# A minibinder on a plant B-like cyclin

The starting design is a 79-residue, three-helix minibinder set against a B-like cyclin from Pentapetalae, or possibly one domain of it. All structures here are computed, and every effect is a computational assessment of the interface, not a measurement.

Target sequence: MGVLNFEIGTTNIAFLFLEDLWIQFKKVAKVGELISIETCMEIMDLLYEKDEMSFLFRSPHSLSASILVASYVMAVPKQKWGFPVLAWVNFVTSHKEQDILKMAIEILKHVLEPS

Starting design: PSIESNKERVQDGYEFLENRLKKVEKEPNASARAARLLKEADELDKKAEKEEDEEDREIAEEGAEFYKKPAKVILKRAQ

A model of the two together, with the target as the first chain:
């Protein structure tokens, strides 16, 4: 695997993890119907546009979980934020809540301040 | 719908995650984390008791149960 294909390969891996998590989430949470895979992909595309965000793609499993969390808070009305998406992500992926929170916050910062 | 056109929702989501991070960062140990999860479950159970909308009530009940699962695992390991 050459350096030229590194970012493409890690983006594909992140998408596969994201799709799998998204499918699992829809099986356990009614609000999952409100999260579209297209929203998740749009966030991934925004992160891919910026070289300073490339470090996130070195951890594709945790990035995928963090994108799902970001998508949740963006797509689900706040009146329906009862489902504990962070606890669920920790339970299914073993990633620490704190790590996913920090990454999802960075993701939302980029959404709020596009270049 | 474009995520750029939903600035208010993104800001609300950002503030929600920031507030949650502050709570998580204050937890000195696993027992404190379990206590937070159980408190959040109790708050959702109380919300469900007051909620007139069936869908919103079910979401709160569902959420309360999913807070209790990891809390029980943590407490079991601490014994």
């Amino acid at each position: 695997m050459g350096v030229l294909n590194f970012e493409i390969g890690t983006t594909n891996i992140a998408f596969l993890f994201l799709e799998d998590l998204w499918i699992q989430f829809k099986k356990v949470a009614k609000v999952g119907e409100l999260i579209s895979i297209e929203t998740c992909m749009e966030i991934m595309d925004l992160l891919y546009e910026k070289d300073e965000m490339s470090f996130l793609f070195r951890s594709p499993h945790s990035l995928s979980a963090s994108i799902l969390v970001a998508s949740y808070v963006m797509a689900v009305p706040k009146q329906k934020w009862g489902f504990p998406v962070l606890a669920w992500v920790n339970f299914v992926t073993s990633h620490k809540e704190q790590d996913i929170l920090k990454m999802a916050i960075e993701i939302l910062k980029h959404v709020l301040e596009p270049s | 719908p474009s995520i750029e056109s939903n600035k208010e929702r993104v800001q609300d989501g950002y503030e929600f995650l920031e507030n949650r991070l502050k709570k998580v960062e204050k937890e000195p140990n696993a027992s404190a984390r379990a206590a937070r999860l159980l408190k959040e479950a109790d708050e959702l159970d109380k919300k469900a008791e007051k909620e007139e909308d069936e869908e919103d009530r079910e979401i709160a009940e569902e959420g309360a149960e999913f807070y209790k699962k990891p809390a029980k695992v943590i407490l079991k390991r601490a014994q």

The binder's helix 1 lays Val10, Tyr14, Phe16, Leu17, Leu21 and Val24 along a largely hydrophobic surface that includes target Val73, Met74, Leu101, Ile105 and Leu108. Helix 2 forms salt bridges with target Glu97. Helix 3 meets the target around Lys30, Lys80 and Pro84.

Each variant is made from the best design so far and compared with it. Mutations are always in the binder, and the cyclin's residues are marked "target".

## Helix 1 and its neighbours

What does Lys7Leu + Val24Asn do?

Prediction: The pair is predicted to be harmful and is dropped. Position 7 stays marginal. Asn24 hydrogen-bonds to target Glu97 but gives up valine's fit against target Gln98 and Leu101, possibly a poor trade of nonpolar contact for a polar one.

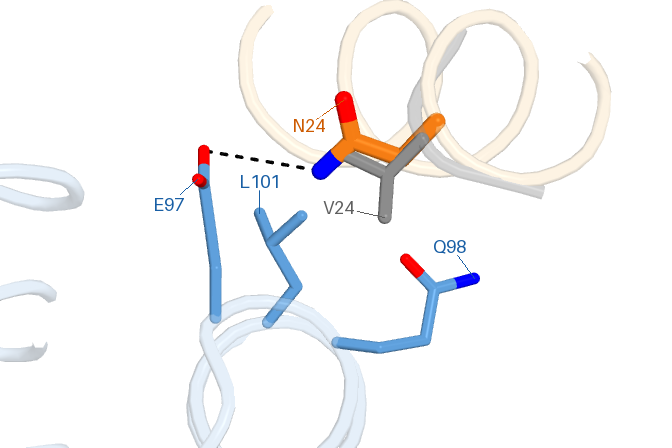
Val24Asn near target Glu97, Gln98 and Leu101, with the old side chain gray, the new one orange and target residues blue. Each close-up shows one of several predicted models, with close polar atoms joined by dashes; a bond that most other predictions lack is treated as absent in the text.

How does Ile3Leu + Tyr67Glu fare?

Prediction: It is predicted to be harmless, with no gain to keep. Ile3, in the N-terminal loop, rests against target Ile43, Leu46, Met74 and Val111, whereas Leu3 finds no lasting partner. Glu67 still meets target Pro84. The loop's contacts may be dispensable, or offset by a new bridge from binder Arg20 to target Glu97.

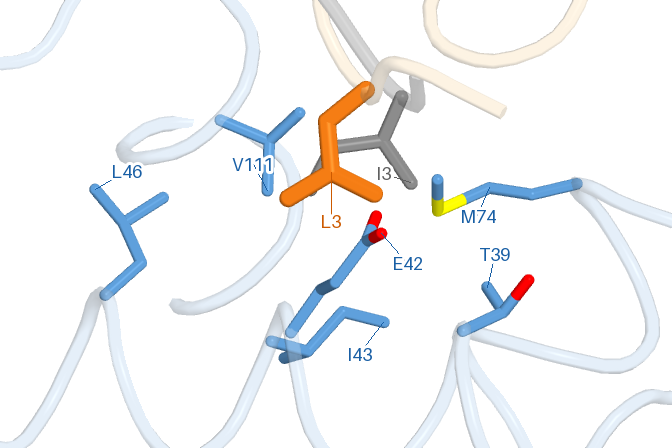
Ile3Leu with target Glu42, Ile43, Leu46, Met74 and Val111.

What follows from Asp12Phe + Leu17Trp?

Prediction: The variant is predicted to bind far worse and is discarded. It cannot be placed reliably on the target. Asp12 had paired with target Lys78, and Leu17 had nestled among target Val69, Val73, Leu101, Ala104 and Ile105. Tryptophan may be too bulky there, though the lost charge could also matter.

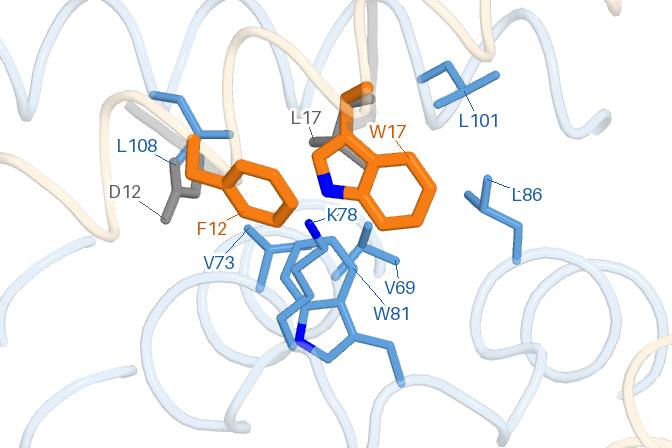
Leu17Trp and Asp12Phe with target Val69, Val73, Lys78, Trp81 and Leu101.

And Val24Phe + Glu62Val?

Prediction: This is predicted to be very harmful and is not kept. The binding arrangement is too uncertain to read contacts from. Phenylalanine may crowd the site beside target Leu101, or helix 3, where Glu62 touched target Ala29, may suit valine poorly.

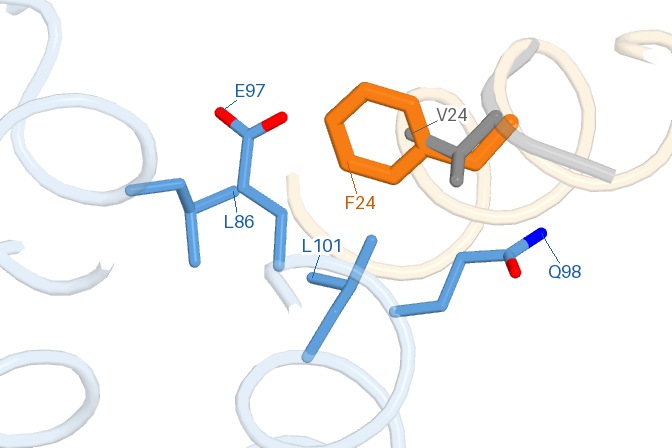
Val24Phe near target Leu86, Glu97, Gln98 and Leu101.

What is the effect of Arg20Glu + Leu21Ala?

Prediction: Predicted binding is about unchanged, so the starting design stays. Glu20 lies against target Leu86 and Leu101 as arginine did, suggesting that the side chain's carbon stem matters more than its charge. Ala21 keeps target Leu101 but loses target Gln98, Lys102 and Ile105, at no evident net cost.

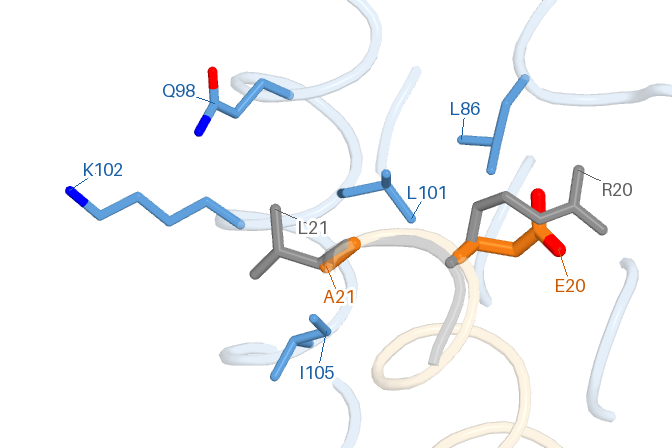
Leu21Ala and Arg20Glu with target Leu86, Gln98, Leu101, Lys102 and Ile105.

## Edges of the interface

How does Asp12Glu + Asp56Thr compare?

Prediction: These mutations are predicted to be harmless but are not adopted. The longer Glu12 preserves the salt bridge to target Lys78. Thr56 loses the one to target Lys80, perhaps tolerably because binder Glu55 also pairs with that lysine.

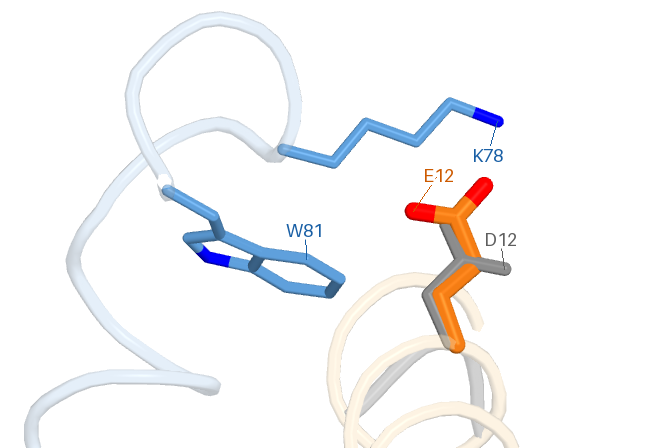
Asp12Glu beside target Lys78 and Trp81.

What about Leu21Met + Tyr67Trp?

Prediction: The variant is predicted to bind worse and is set aside. Met21 keeps leucine's partners, and Trp67 adds target Ala87 to target Pro84. The contacts do not explain the decline.

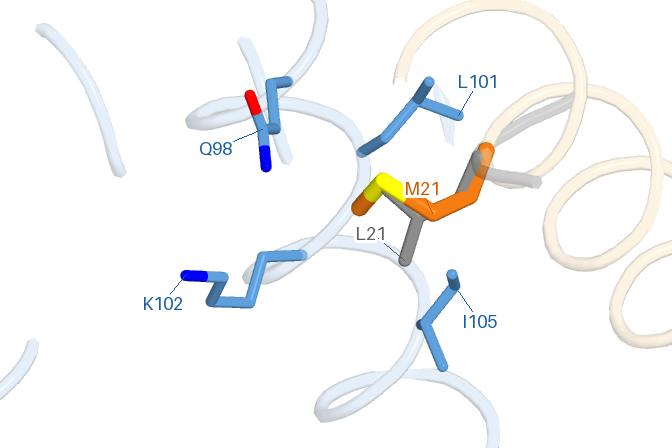
Leu21Met with target Gln98, Leu101, Lys102 and Ile105.

What does Pro1Ile + Glu4Arg do at the N-terminus?

Prediction: It is predicted to be harmless and is left behind. Ile1 only grazes target Glu42, and Arg4 brushes target Leu46, Val111 and Glu113. Such glancing contacts probably contribute little.

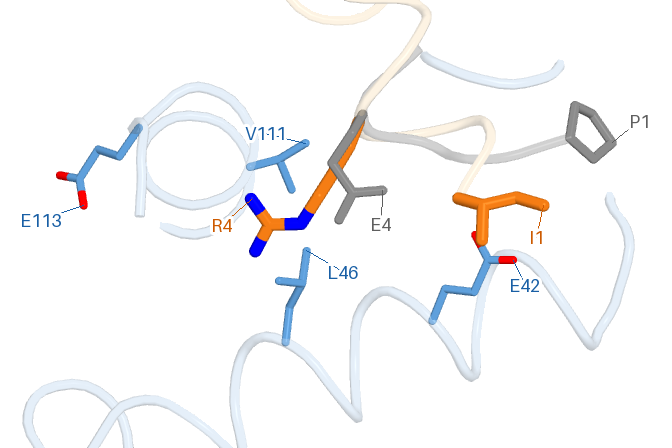
Glu4Arg and Pro1Ile near target Glu42, Leu46, Val111 and Glu113.

## Helices 2 and 3 and their partners

How does Glu62Gln + Pro70Lys fare?

Prediction: The pair is predicted to be helpful and is carried forward. Glu62 touched target Ala29, while Gln62 hydrogen-bonds to the backbone of target Lys30 and meets target Phe83. Pro70 hardly reached target Ala87, but Lys70 lies along it and target Phe91 and hydrogen-bonds to target Asn90. Binder Phe66 gains target Ala87 and Phe91 too. Removing a proline may steady helix 3, although neither mutation is tested alone.

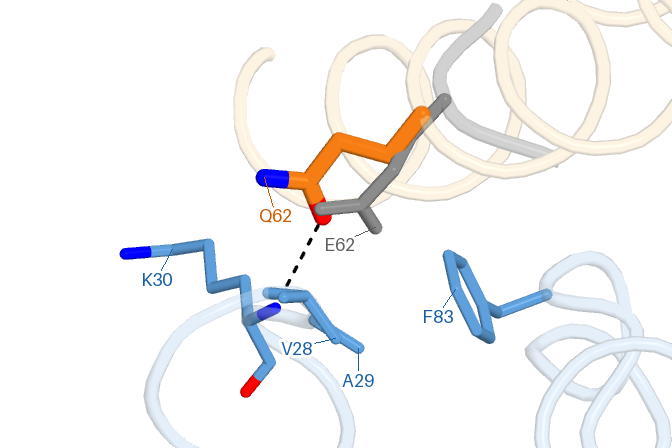
Glu62Gln with target Val28, Ala29, Lys30 and Phe83.

What comes of Arg20Gln + Leu37Tyr?

Prediction: This variant is predicted to bind better and becomes the best design so far. Gln20 retains target Leu86 and Leu101. On helix 2, Leu37 had no stable partner, whereas Tyr37 reaches target Ala87 and hydrogen-bonds to target Glu97. A long ring ending in a hydroxyl plausibly suits this mixed surface, but Gln20 may share the credit.

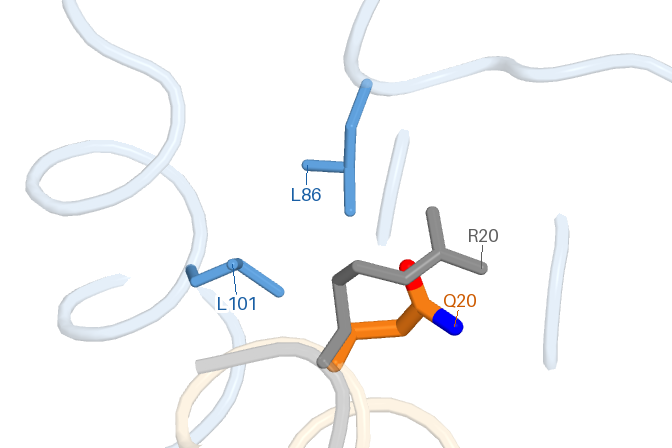
Arg20Gln beside target Leu86 and Leu101.

What does Ile3Val + Gly63Phe do?

Prediction: It is predicted to be very harmful and is rejected. Val3 loses the loop's contacts. Phe63 presses against target Phe83, Pro84 and Trp88, while binder Lys47 loses its hydrogen bond to target Gln79 and binder Glu55 and Asp56 lose their bridges to target Lys80. Since Leu3 also lost contact without a net penalty, the likelier cause is a ring wedged where glycine allowed close approach.

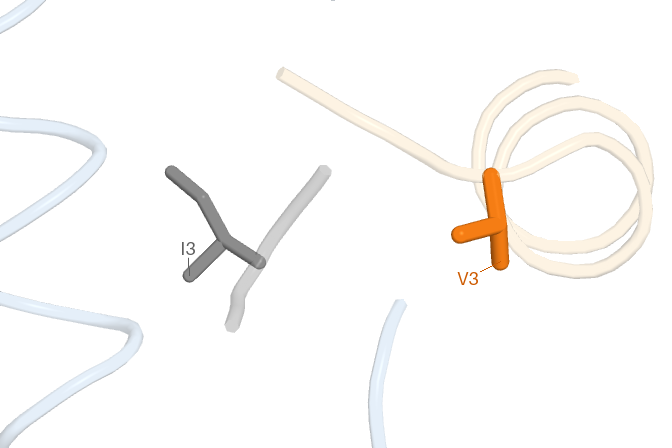
Ile3Val, with the old binder overlaid on the new pose and no target residue near enough to draw.

How does Val24Asp + Glu55Asn compare?

Prediction: Binding is predicted to be far worse, and the pair is dropped. Asp24 puts a negative charge beside target Glu97 in place of valine's nonpolar contact. Asn55 hydrogen-bonds to target Lys30 but loses the bridge to target Lys80. Both changes look electrostatically unfavorable, and binder Ile3 also loses partners.

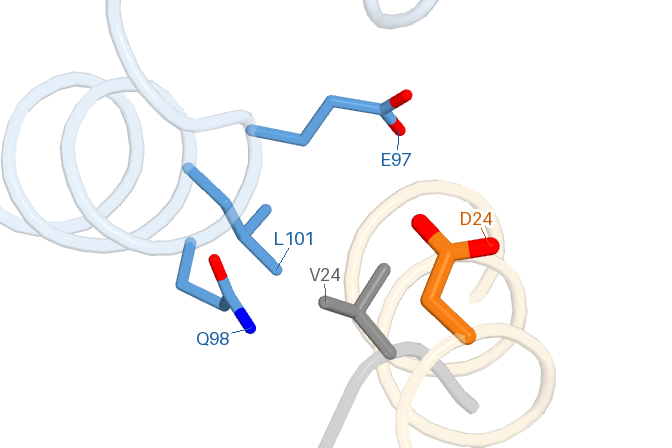
Val24Asp near target Glu97, Gln98 and Leu101.

What is the effect of Arg33Lys + Lys39Arg + Phe66Tyr?

Prediction: Together they are predicted to be helpful, and all are kept. Arg33 no longer has a consistent partner at this stage, while Lys33 hydrogen-bonds to target Asn90. Position 39 stays out of contact. Tyr66 keeps target Phe83, Pro84, Ala87 and Trp88 but loses target Phe91, which binder Val73 now meets. Binder Gln62 bonds to the backbone of target Val28. The gain may come from several small adjustments.

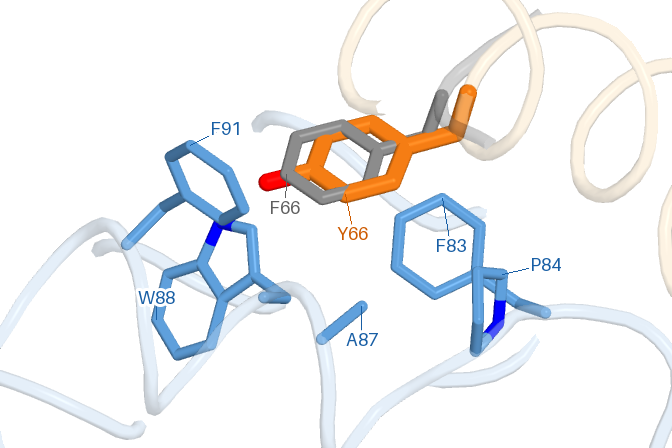
Phe66Tyr with target Phe83, Pro84, Ala87, Trp88 and Phe91.

## Charged patches and the hydrophobic face

What does Arg36His + Glu55Lys do?

Prediction: The combination is predicted to be very harmful and is discarded. Shorter and mostly neutral, His36 loses the salt bridge to target Glu97. Lys55 leaves target Lys30 and Lys80, probably repelled by their like charge. Binder Lys33 also loses its hydrogen bond.

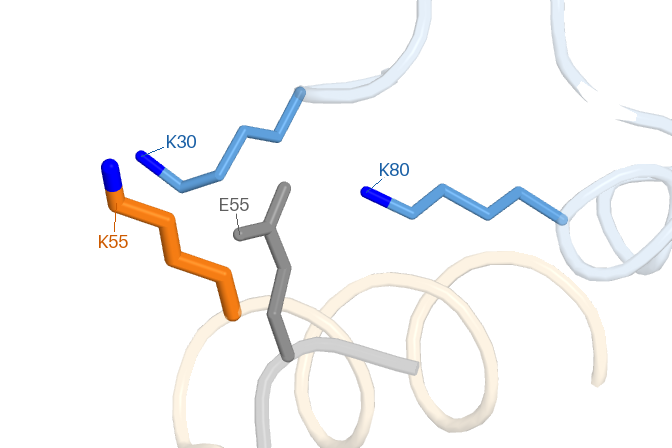
Glu55Lys near target Lys30 and Lys80.

How does Gly13Pro + Phe16Lys fare?

Prediction: It is predicted to bind far worse and is not retained. The binder shifts. Position 13 moves from skimming target Val73, Trp81 and Leu108 to touching target Leu101, and Lys16 loses phenylalanine's hold on target Val73 and Trp81. Proline may distort helix 1, and a charge is a poor substitute for a ring on this nonpolar patch.

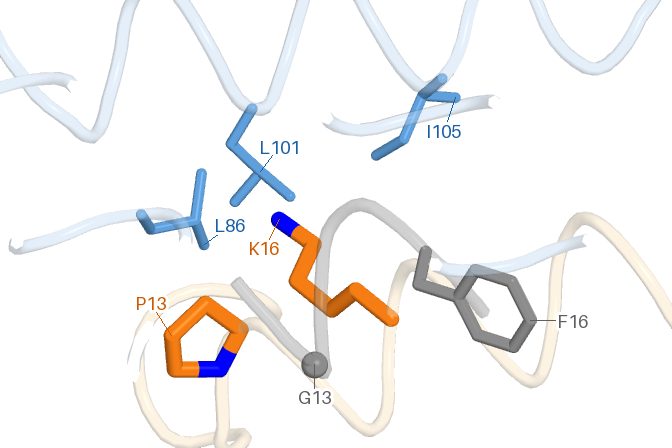
Gly13Pro and Phe16Lys, with the old binder overlaid on the new pose, near target Leu86, Leu101 and Ile105.

What follows from Leu21Val + Asp56Trp + Ile59Tyr?

Prediction: The variant is predicted to be harmful and is not kept. Val21 retains only target Leu101 and Ile105. Trp56 trades polar bonds with target Gln79 and Lys80 for contact with target Leu34, Val76, Pro77 and Lys80. Tyr59 keeps target Val31 but loses target Lys80 and Gly82. Because Ala21 and Thr56 were tolerated in other variants, the new rings may be the problem. Binder Leu17 also slips off target Val69 and Val73.

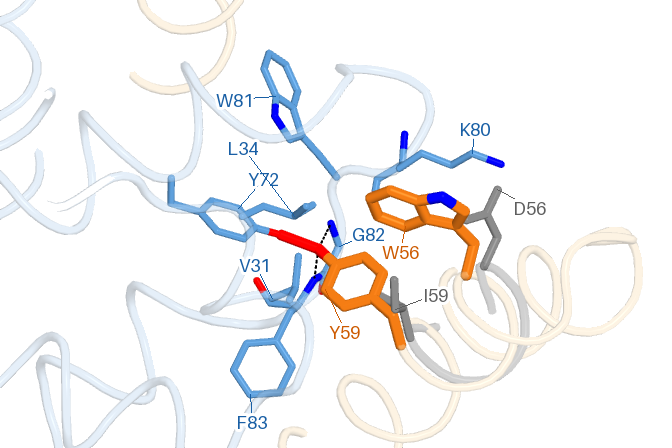
Ile59Tyr and Asp56Trp with target Val31, Leu34, Lys80 and Gly82.

## What this target wants

The best design overall carries Arg20Gln + Arg33Lys + Leu37Tyr + Lys39Arg + Glu62Gln + Phe66Tyr + Pro70Lys. It is predicted to bind far better than the starting design, and its interface is modelled with confidence.

Final design: PSIESNKERVQDGYEFLENQLKKVEKEPNASAKAARYLREADELDKKAEKEEDEEDREIAEQGAEYYKKKAKVILKRAQ

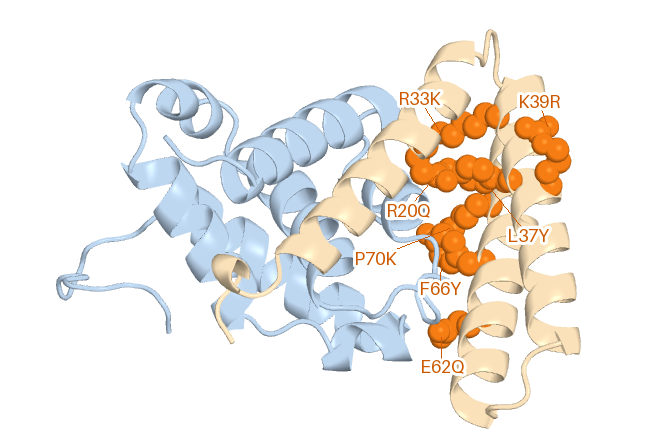
The whole final complex, with the target pale blue, the binder pale orange and side chains that differ from the start as orange spheres.

The predictions favor a hydrophobic helix 1, with Val10, Tyr14, Phe16 and Leu17 covering the surface around target Val73, Met74, Trp81, Ile105 and Leu108. Position 24 appears to prefer something small and nonpolar, as every variant replacing its valine is predicted to bind worse.

Around that core, they favor complementary charges: acids at binder positions 12 and 55 for target Lys78 and Lys80, and Arg36 for target Glu97. Hydrogen-bond donors extend the interface, with Lys33 reaching target Asn90, Tyr37 target Glu97, and Gln62 the backbone near target Val28. Helix 3 does well with Ile59 by target Val31, an aromatic at 66 by target Phe83 and Trp88, and Lys70 along target Phe91. The N-terminus and position 20 seem more forgiving.

Because mutations come in groups, the cautions are inferences. The predictions argue against large rings at binder positions 17, 24, 59 and 63, proline within the contacting helices, a charge replacing Phe16, and like charges facing target Glu97 or Lys80.